Target, a CMP/dCMP-type deaminase domain-containing protein from Spirochaetia: MLHPPHRACIRALELAHEAFDHGETPIGAVVCDSRGQILGEGRNRILEKVDPSWHAELKAIQAACEHLKSERIPDAILISTLEPCIMCSGLILHSRISAVAFMAPSTRWPGLSTLLENLKDEINHHPAWRLLEDYENRSSALLTRFFEKQRESRHP

Starting design, a 94-residue minibinder: NKEEKIKKIKELEEKLKEVKKKIKESDESALKELKDDLLEILISLFPTVKITEEDWDFYFNAIRKVKNLKGLEELVKAVLEYAKRLREKVKAKN

Structure prediction before any mutation:
Amino acid sequence: MLHPPHRACIRALELAHEAFDHGETPIGAVVCDSRGQILGEGRNRILEKVDPSWHAELKAIQAACEHLKSERIPDAILISTLEPCIMCSGLILHSRISAVAFMAPSTRWPGLSTLLENLKDEINHHPAWRLLEDYENRSSALLTRFFEKQRESRHP
Amino acid sequence: NKEEKIKKIKELEEKLKEVKKKIKESDESALKELKDDLLEILISLFPTVKITEEDWDFYFNAIRKVKNLKGLEELVKAVLEYAKRLREKVKAKN
Repeated sequence: MLHPPHRACIRALELAHEAFDHGETPIGAVVCDSRGQILGEGRNRILEKVDPSWHAELKAIQAACEHLKSERIPDAILISTLEPCIMCSGLILHSRISAVAFMAPSTRWPGLSTLLENLKDEINHHPAWRLLEDYENRSSALLTRFFEKQRESRHP
Repeated sequence: NKEEKIKKIKELEEKLKEVKKKIKESDESALKELKDDLLEILISLFPTVKITEEDWDFYFNAIRKVKNLKGLEELVKAVLEYAKRLREKVKAKN
């Protein structure tokens, strides 16, 4: 999988920082075409919306499908600041997204890479994916800082 | 390699000067594009040198929140001075 356009990656990172500013887990995502035109975007808003499914990736995919008026977007690229969880990976499969890039791997929960490796013979769609190493330290550090700050504000 | 790091930082300094020039030649409709240019330069800086998390947060957040070209020009100046200080630190290490 080729590196997605940097401007779309930067937008996903901006959205992660917006989530941070609102006290949300700092995850941002965009869906773009091969030229980096953004078709949909989202950030985590789980607490704001009182909705455990309000993940950045889910909202970005929904917005892209709505924009294209199609439930299948095979030519789209998903860019996320964190490896998609199993819920969002299921949506990736249903939406037929062919390429997924993420800035930080999932370390606490199985994610897209785990799902694709372990179920490859059981599923009918296999998106390409890559870790964006040039963004990894920025995304991982933002997540770490969020959880440290959250722990400190609970126990001053 | 120190000399490769210094060369890369100098290249980024030149890109910052070009963004500064573009700001002076542009109206406010170019704000988003010029912000993206500056953010791309900032992203390119961190694999070259160890930028502290505080410095990263300060510049990245300041740039993404900027409201007009006047503010963006001040941030380009600040990032340029920051890049120069990083280059001098790389030169001083042995």

The site lay on two helical stretches of the target, His6 to Asp21 and Asp134 to Arg145, where charged side chains surrounded the nonpolar Ile10 and Leu13. The binder faced it with helices 2 and 3. All structures and binding effects here, however plausible, were computed rather than measured. Each design was made from and compared with the reference, meaning the best design up to that point.

With binder Glu53 changed to Lys, affinity was predicted to decrease. In helix 3, the glutamate had formed a salt bridge with target Arg138 and rested against Ala141. The lysine could not be placed reliably, but a positive charge beside that arginine probably turned attraction into repulsion.

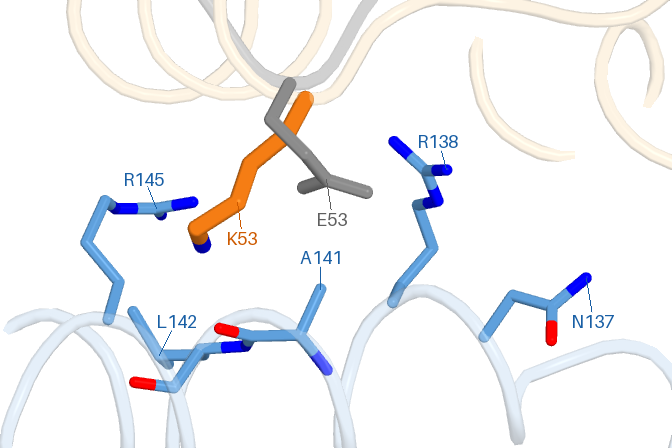
Glu53 to Lys overlaid on the reference pose near target Arg138, Ala141 and Arg145, with the old side chain gray, the new one orange and target residues blue. These views use one predicted model apiece and draw its polar contacts as dashes; only those that persist from model to model count as bonds in the text.

For the Asp37 to Glu variant, predicted affinity was lower than the reference's. Asp37, in helix 2, had paired with target Arg7. The mutation kept the charge, so the extra methylene may have spoiled the geometry, although the variant's pose was too uncertain to confirm this.

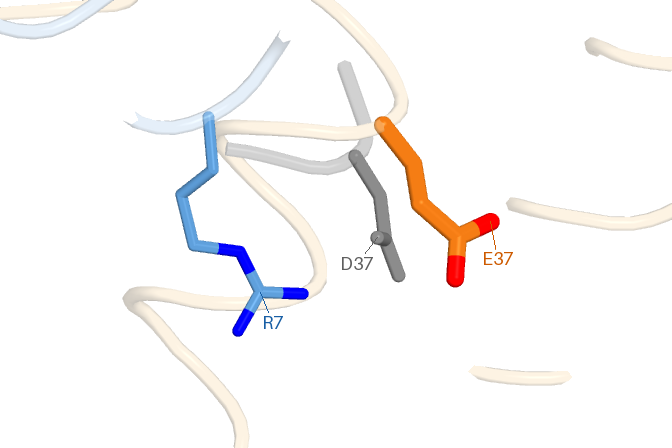
Asp37 to Glu beside target Arg7.

Glu40 to Gly was expected to weaken binding. This helix 2 glutamate had lain against target Ile10. No dependable pose emerged, but glycine has no side chain to cover the isoleucine and tends to destabilize helices, and either could have contributed.

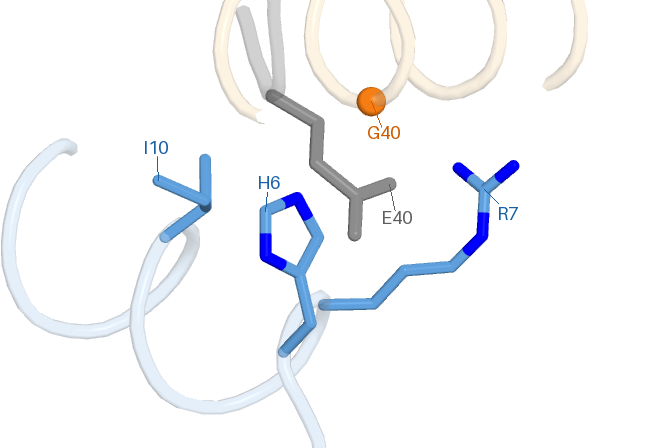
Glu40 to Gly with target His6, Arg7 and Ile10.

When Glu40 went to Asn instead, modelled affinity also fell. The arrangement was again uncertain. Being shorter and neutral, asparagine plausibly offered less reach toward target Ile10 and less attraction to nearby Arg7.

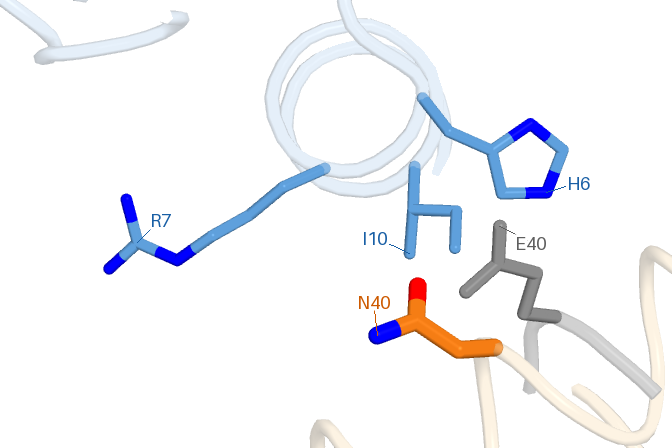
Glu40 to Asn with target His6, Arg7 and Ile10.

The Asp36 to Tyr variant had far higher predicted affinity and became the reference. The helix 2 aspartate had bridged to target Arg7, but sat close to the like charge of Glu14. Tyrosine instead packed against target Ile10 and Arg11 and hydrogen-bonded to Glu14, apparently replacing a repulsion with a favorable polar contact while burying more surface.

Nearby, binder Glu33 gained a salt bridge to target Arg7, and binder Lys35 gained one to Glu14. Binder Arg64 came to rest against Glu14 as Leu39 left it, and binder Trp56 lost contact with target Leu13.

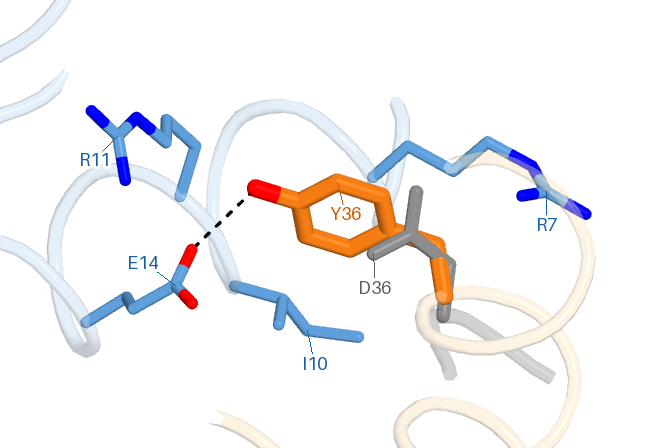
Asp36 to Tyr among target Arg7, Ile10, Arg11 and Glu14.

Glu33 to Asp was expected to leave binding about as it was. The shorter helix 2 residue kept a backbone hydrogen bond to target Arg7 but lost the salt bridge, and binder Glu40 stopped leaning on that arginine. These contacts seemed to matter little, and the reference stood.

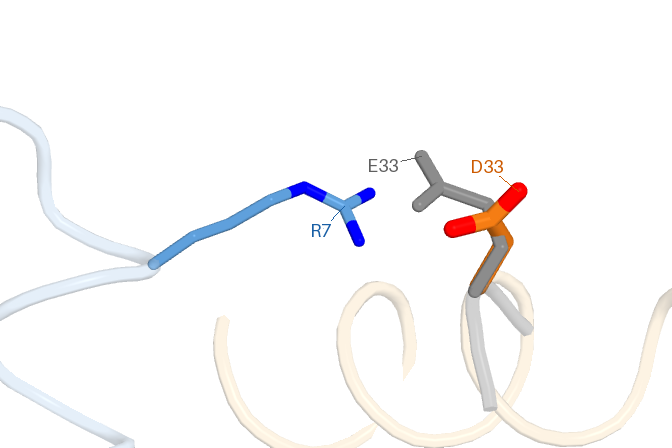
Glu33 to Asp beside target Arg7.

With Phe46 mutated to Asp, affinity was predicted to increase, and the mutation was carried forward. The ring, late in helix 2, had lain against target Arg138, whereas aspartate formed a salt bridge with it. Binder Ile51, in the following loop, also gained a backbone hydrogen bond to Arg138. The arginine appeared better served by polar partners here than by an aromatic face.

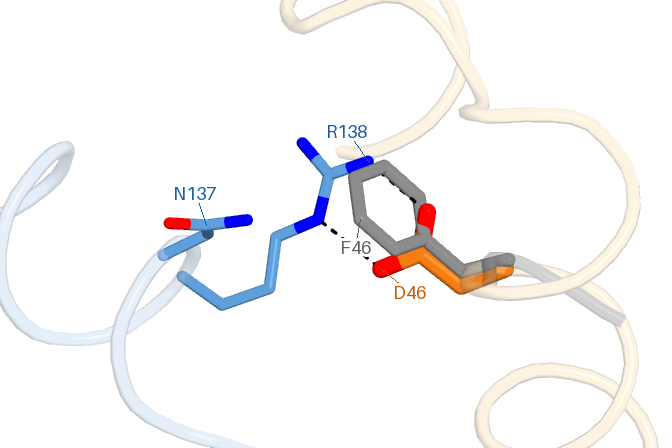
Phe46 to Asp near target Asn137 and Arg138.

For Glu40 to Ser, computed affinity was lower than the reference's. In this background the glutamate touched target Arg7 and Ile10 and paired with the arginine's charge, while serine only grazed Ile10. Together with glycine and asparagine, this suggested that the position needed glutamate's length, its charge or both.

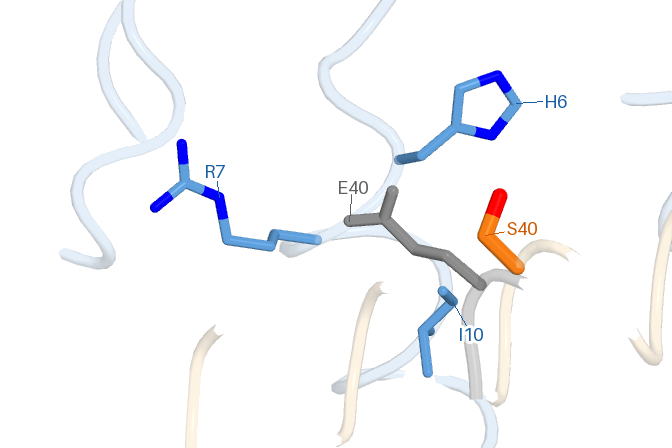
Glu40 to Ser with target His6, Arg7 and Ile10.

Pro47 to Ile was expected to improve binding, and it joined Tyr36 and Asp46 in the reference. Proline had made no lasting contact with the target, whereas isoleucine packed against target Asp134. The added surface probably helped, and restoring a backbone NH may also have steadied the end of helix 2.

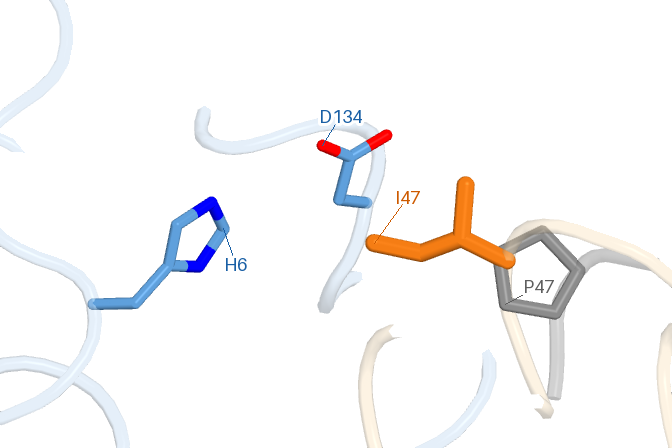
Pro47 to Ile near target His6 and Asp134.

On mutation of Glu53 to Asp, predicted affinity stayed about level, and the change was not kept. Glu53 had by now paired with target Arg145, and aspartate turned to Arg138 instead. Binder Asp46 gained packing against Arg138, while binder Glu33 lost its bridge to target Arg7. Given the earlier lysine result, negative charge seemed to matter more than which arginine received it.

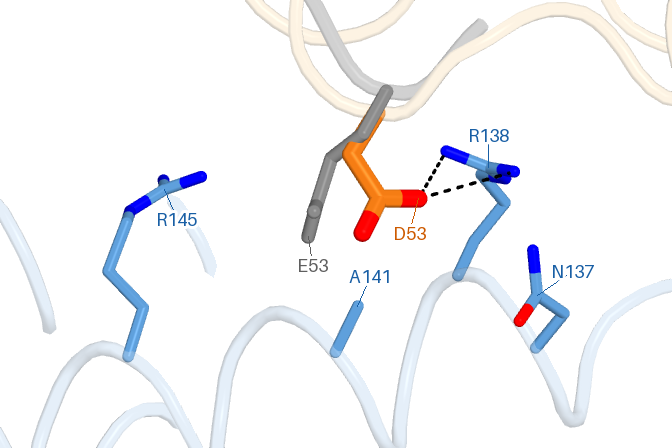
Glu53 to Asp near target Arg138, Ala141 and Arg145.

The Leu39 to Phe variant was similar to the reference in computed affinity. Leucine, in helix 2, had touched target Ile10, and the larger ring reached Glu14 as well. However, binder Glu40 lost its own contact with Ile10, so gain and loss may have cancelled. Leucine stayed.

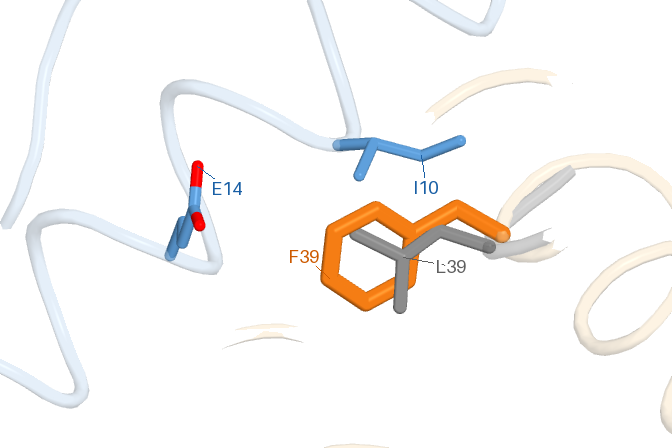
Leu39 to Phe with target Ile10 and Glu14.

Lys50 to Leu was expected to make little difference to binding. Both side chains merely brushed target Asn137 and Arg138 from the binder's loop, presumably too lightly for their chemistry to count. The reference kept lysine.

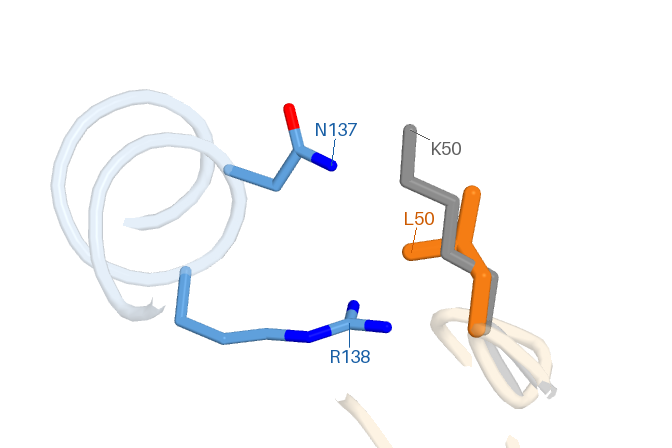
Lys50 to Leu near target Asn137 and Arg138.

With Tyr36 changed to Glu, affinity was predicted to drop. Packing against target Ile10 and Arg11 disappeared, along with the hydrogen bond to Glu14. Glutamate lay along target Arg7 and formed a salt bridge to it, while binder Glu33 lost its own and binder Leu39 regained contact with Glu14. Like the original aspartate, it put a negative charge near Glu14, and pairing with Arg7 seemingly could not offset that and the missing ring.

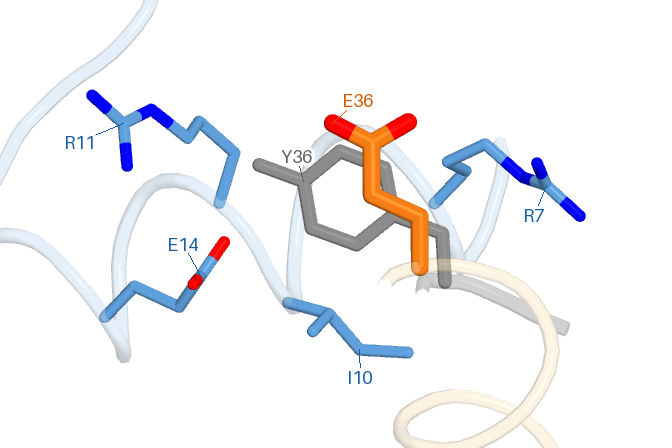
Tyr36 to Glu among target Arg7, Ile10, Arg11 and Glu14.

For Phe60 to Tyr, predicted affinity was far lower than the reference's. From helix 3, phenylalanine had nestled against target Leu13, Glu14 and His17. Tyrosine still met Leu13 and His17, but exchanged packing against Glu14 for a hydrogen bond to its backbone, and binder Glu53 gained a salt bridge to target Arg138. These contacts did not explain so large a loss. One possibility was that burying a hydroxyl in this snug spot cost more than the hydrogen bond returned.

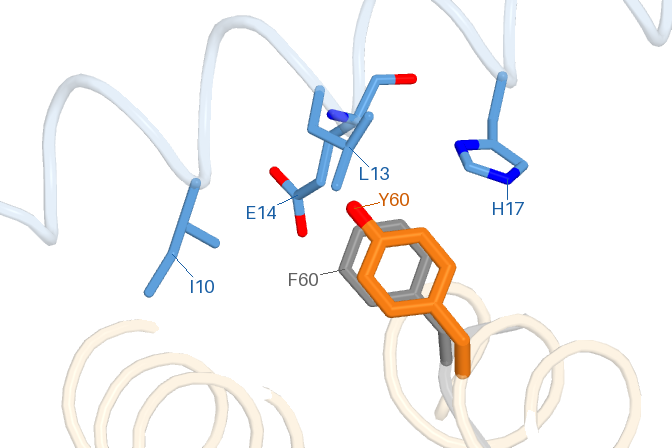
Phe60 to Tyr among target Ile10, Leu13, Glu14 and His17.

Glu33 to Asp, now alongside Asp46 and Ile47, was again expected to leave binding much the same. The salt bridge to target Arg7 dwindled to a glancing contact, perhaps tolerated because binder Asp37 and Glu40 also served that arginine. The mutation was not adopted.

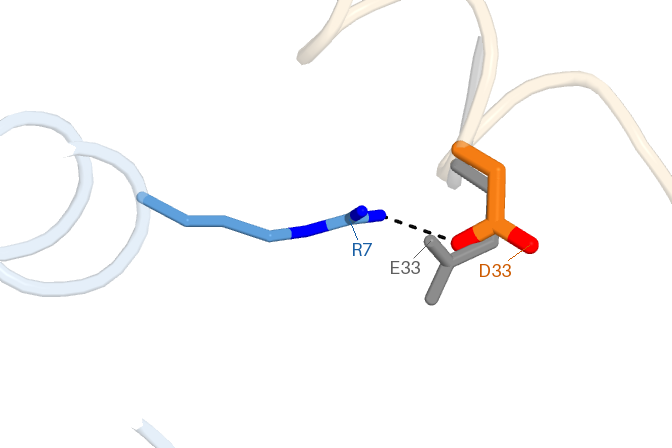
Glu33 to Asp next to target Arg7.

When Asn61 was mutated to Tyr, modelled affinity decreased. The helix 3 asparagine had only skimmed target His17, and tyrosine found no stable partner on the target. So small a change in contacts left the decline unexplained.

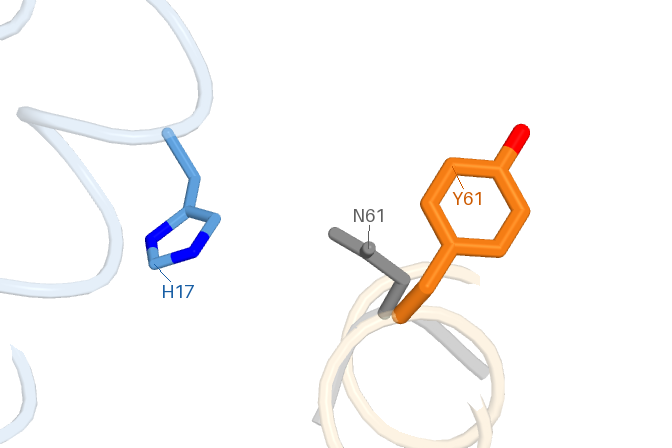
Asn61 to Tyr beside target His17.

The best design overall combined Asp36 to Tyr, Phe46 to Asp and Pro47 to Ile. It had a confidently modelled interface and was predicted to bind far better than the start.

Its sequence: NKEEKIKKIKELEEKLKEVKKKIKESDESALKELKYDLLEILISLDITVKITEEDWDFYFNAIRKVKNLKGLEELVKAVLEYAKRLREKVKAKN

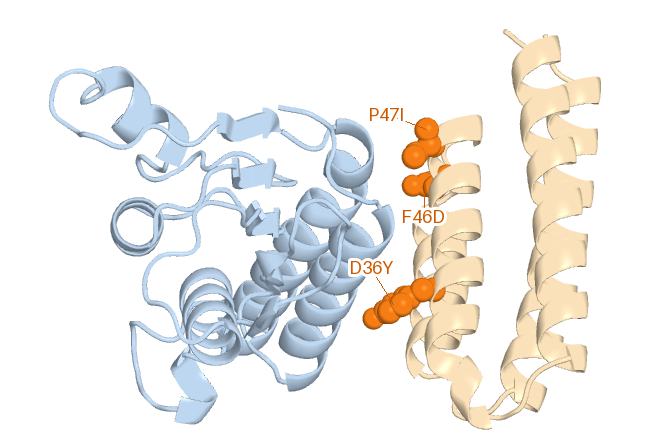
The final complex, with the target pale blue, the binder pale orange and the side chains that differ from the start as orange spheres.

The predictions favored a binder that covered the target's nonpolar patch closely. On helix 2, that meant Tyr36, Leu39, Glu40 and Ile43 around target Ile10, with the tyrosine also hydrogen-bonding to Glu14, and Ile47 extending the contact to target Asp134. On helix 3, it meant an unsubstituted phenyl ring at position 60 against target Leu13, Glu14 and His17, with binder Trp56 alongside.

Around that core they favored complementary charge: Asp at 37 and Glu at 40 facing target Arg7, Asp at 46 facing Arg138, and either acid at 53 facing Arg138 or Arg145. Binder Lys35 paired with target Glu14, Asp57 with target Arg145, and Arg64 and Lys65 with target Asp21, although these positions were never varied. Positions 33, 39 and 50 tolerated the mutations tried. The changes to avoid, by these predictions, were an acid at 36, a longer acid at 37, a short neutral residue at 40, a positive charge at 53, and tyrosine at 61 or, above all, at 60.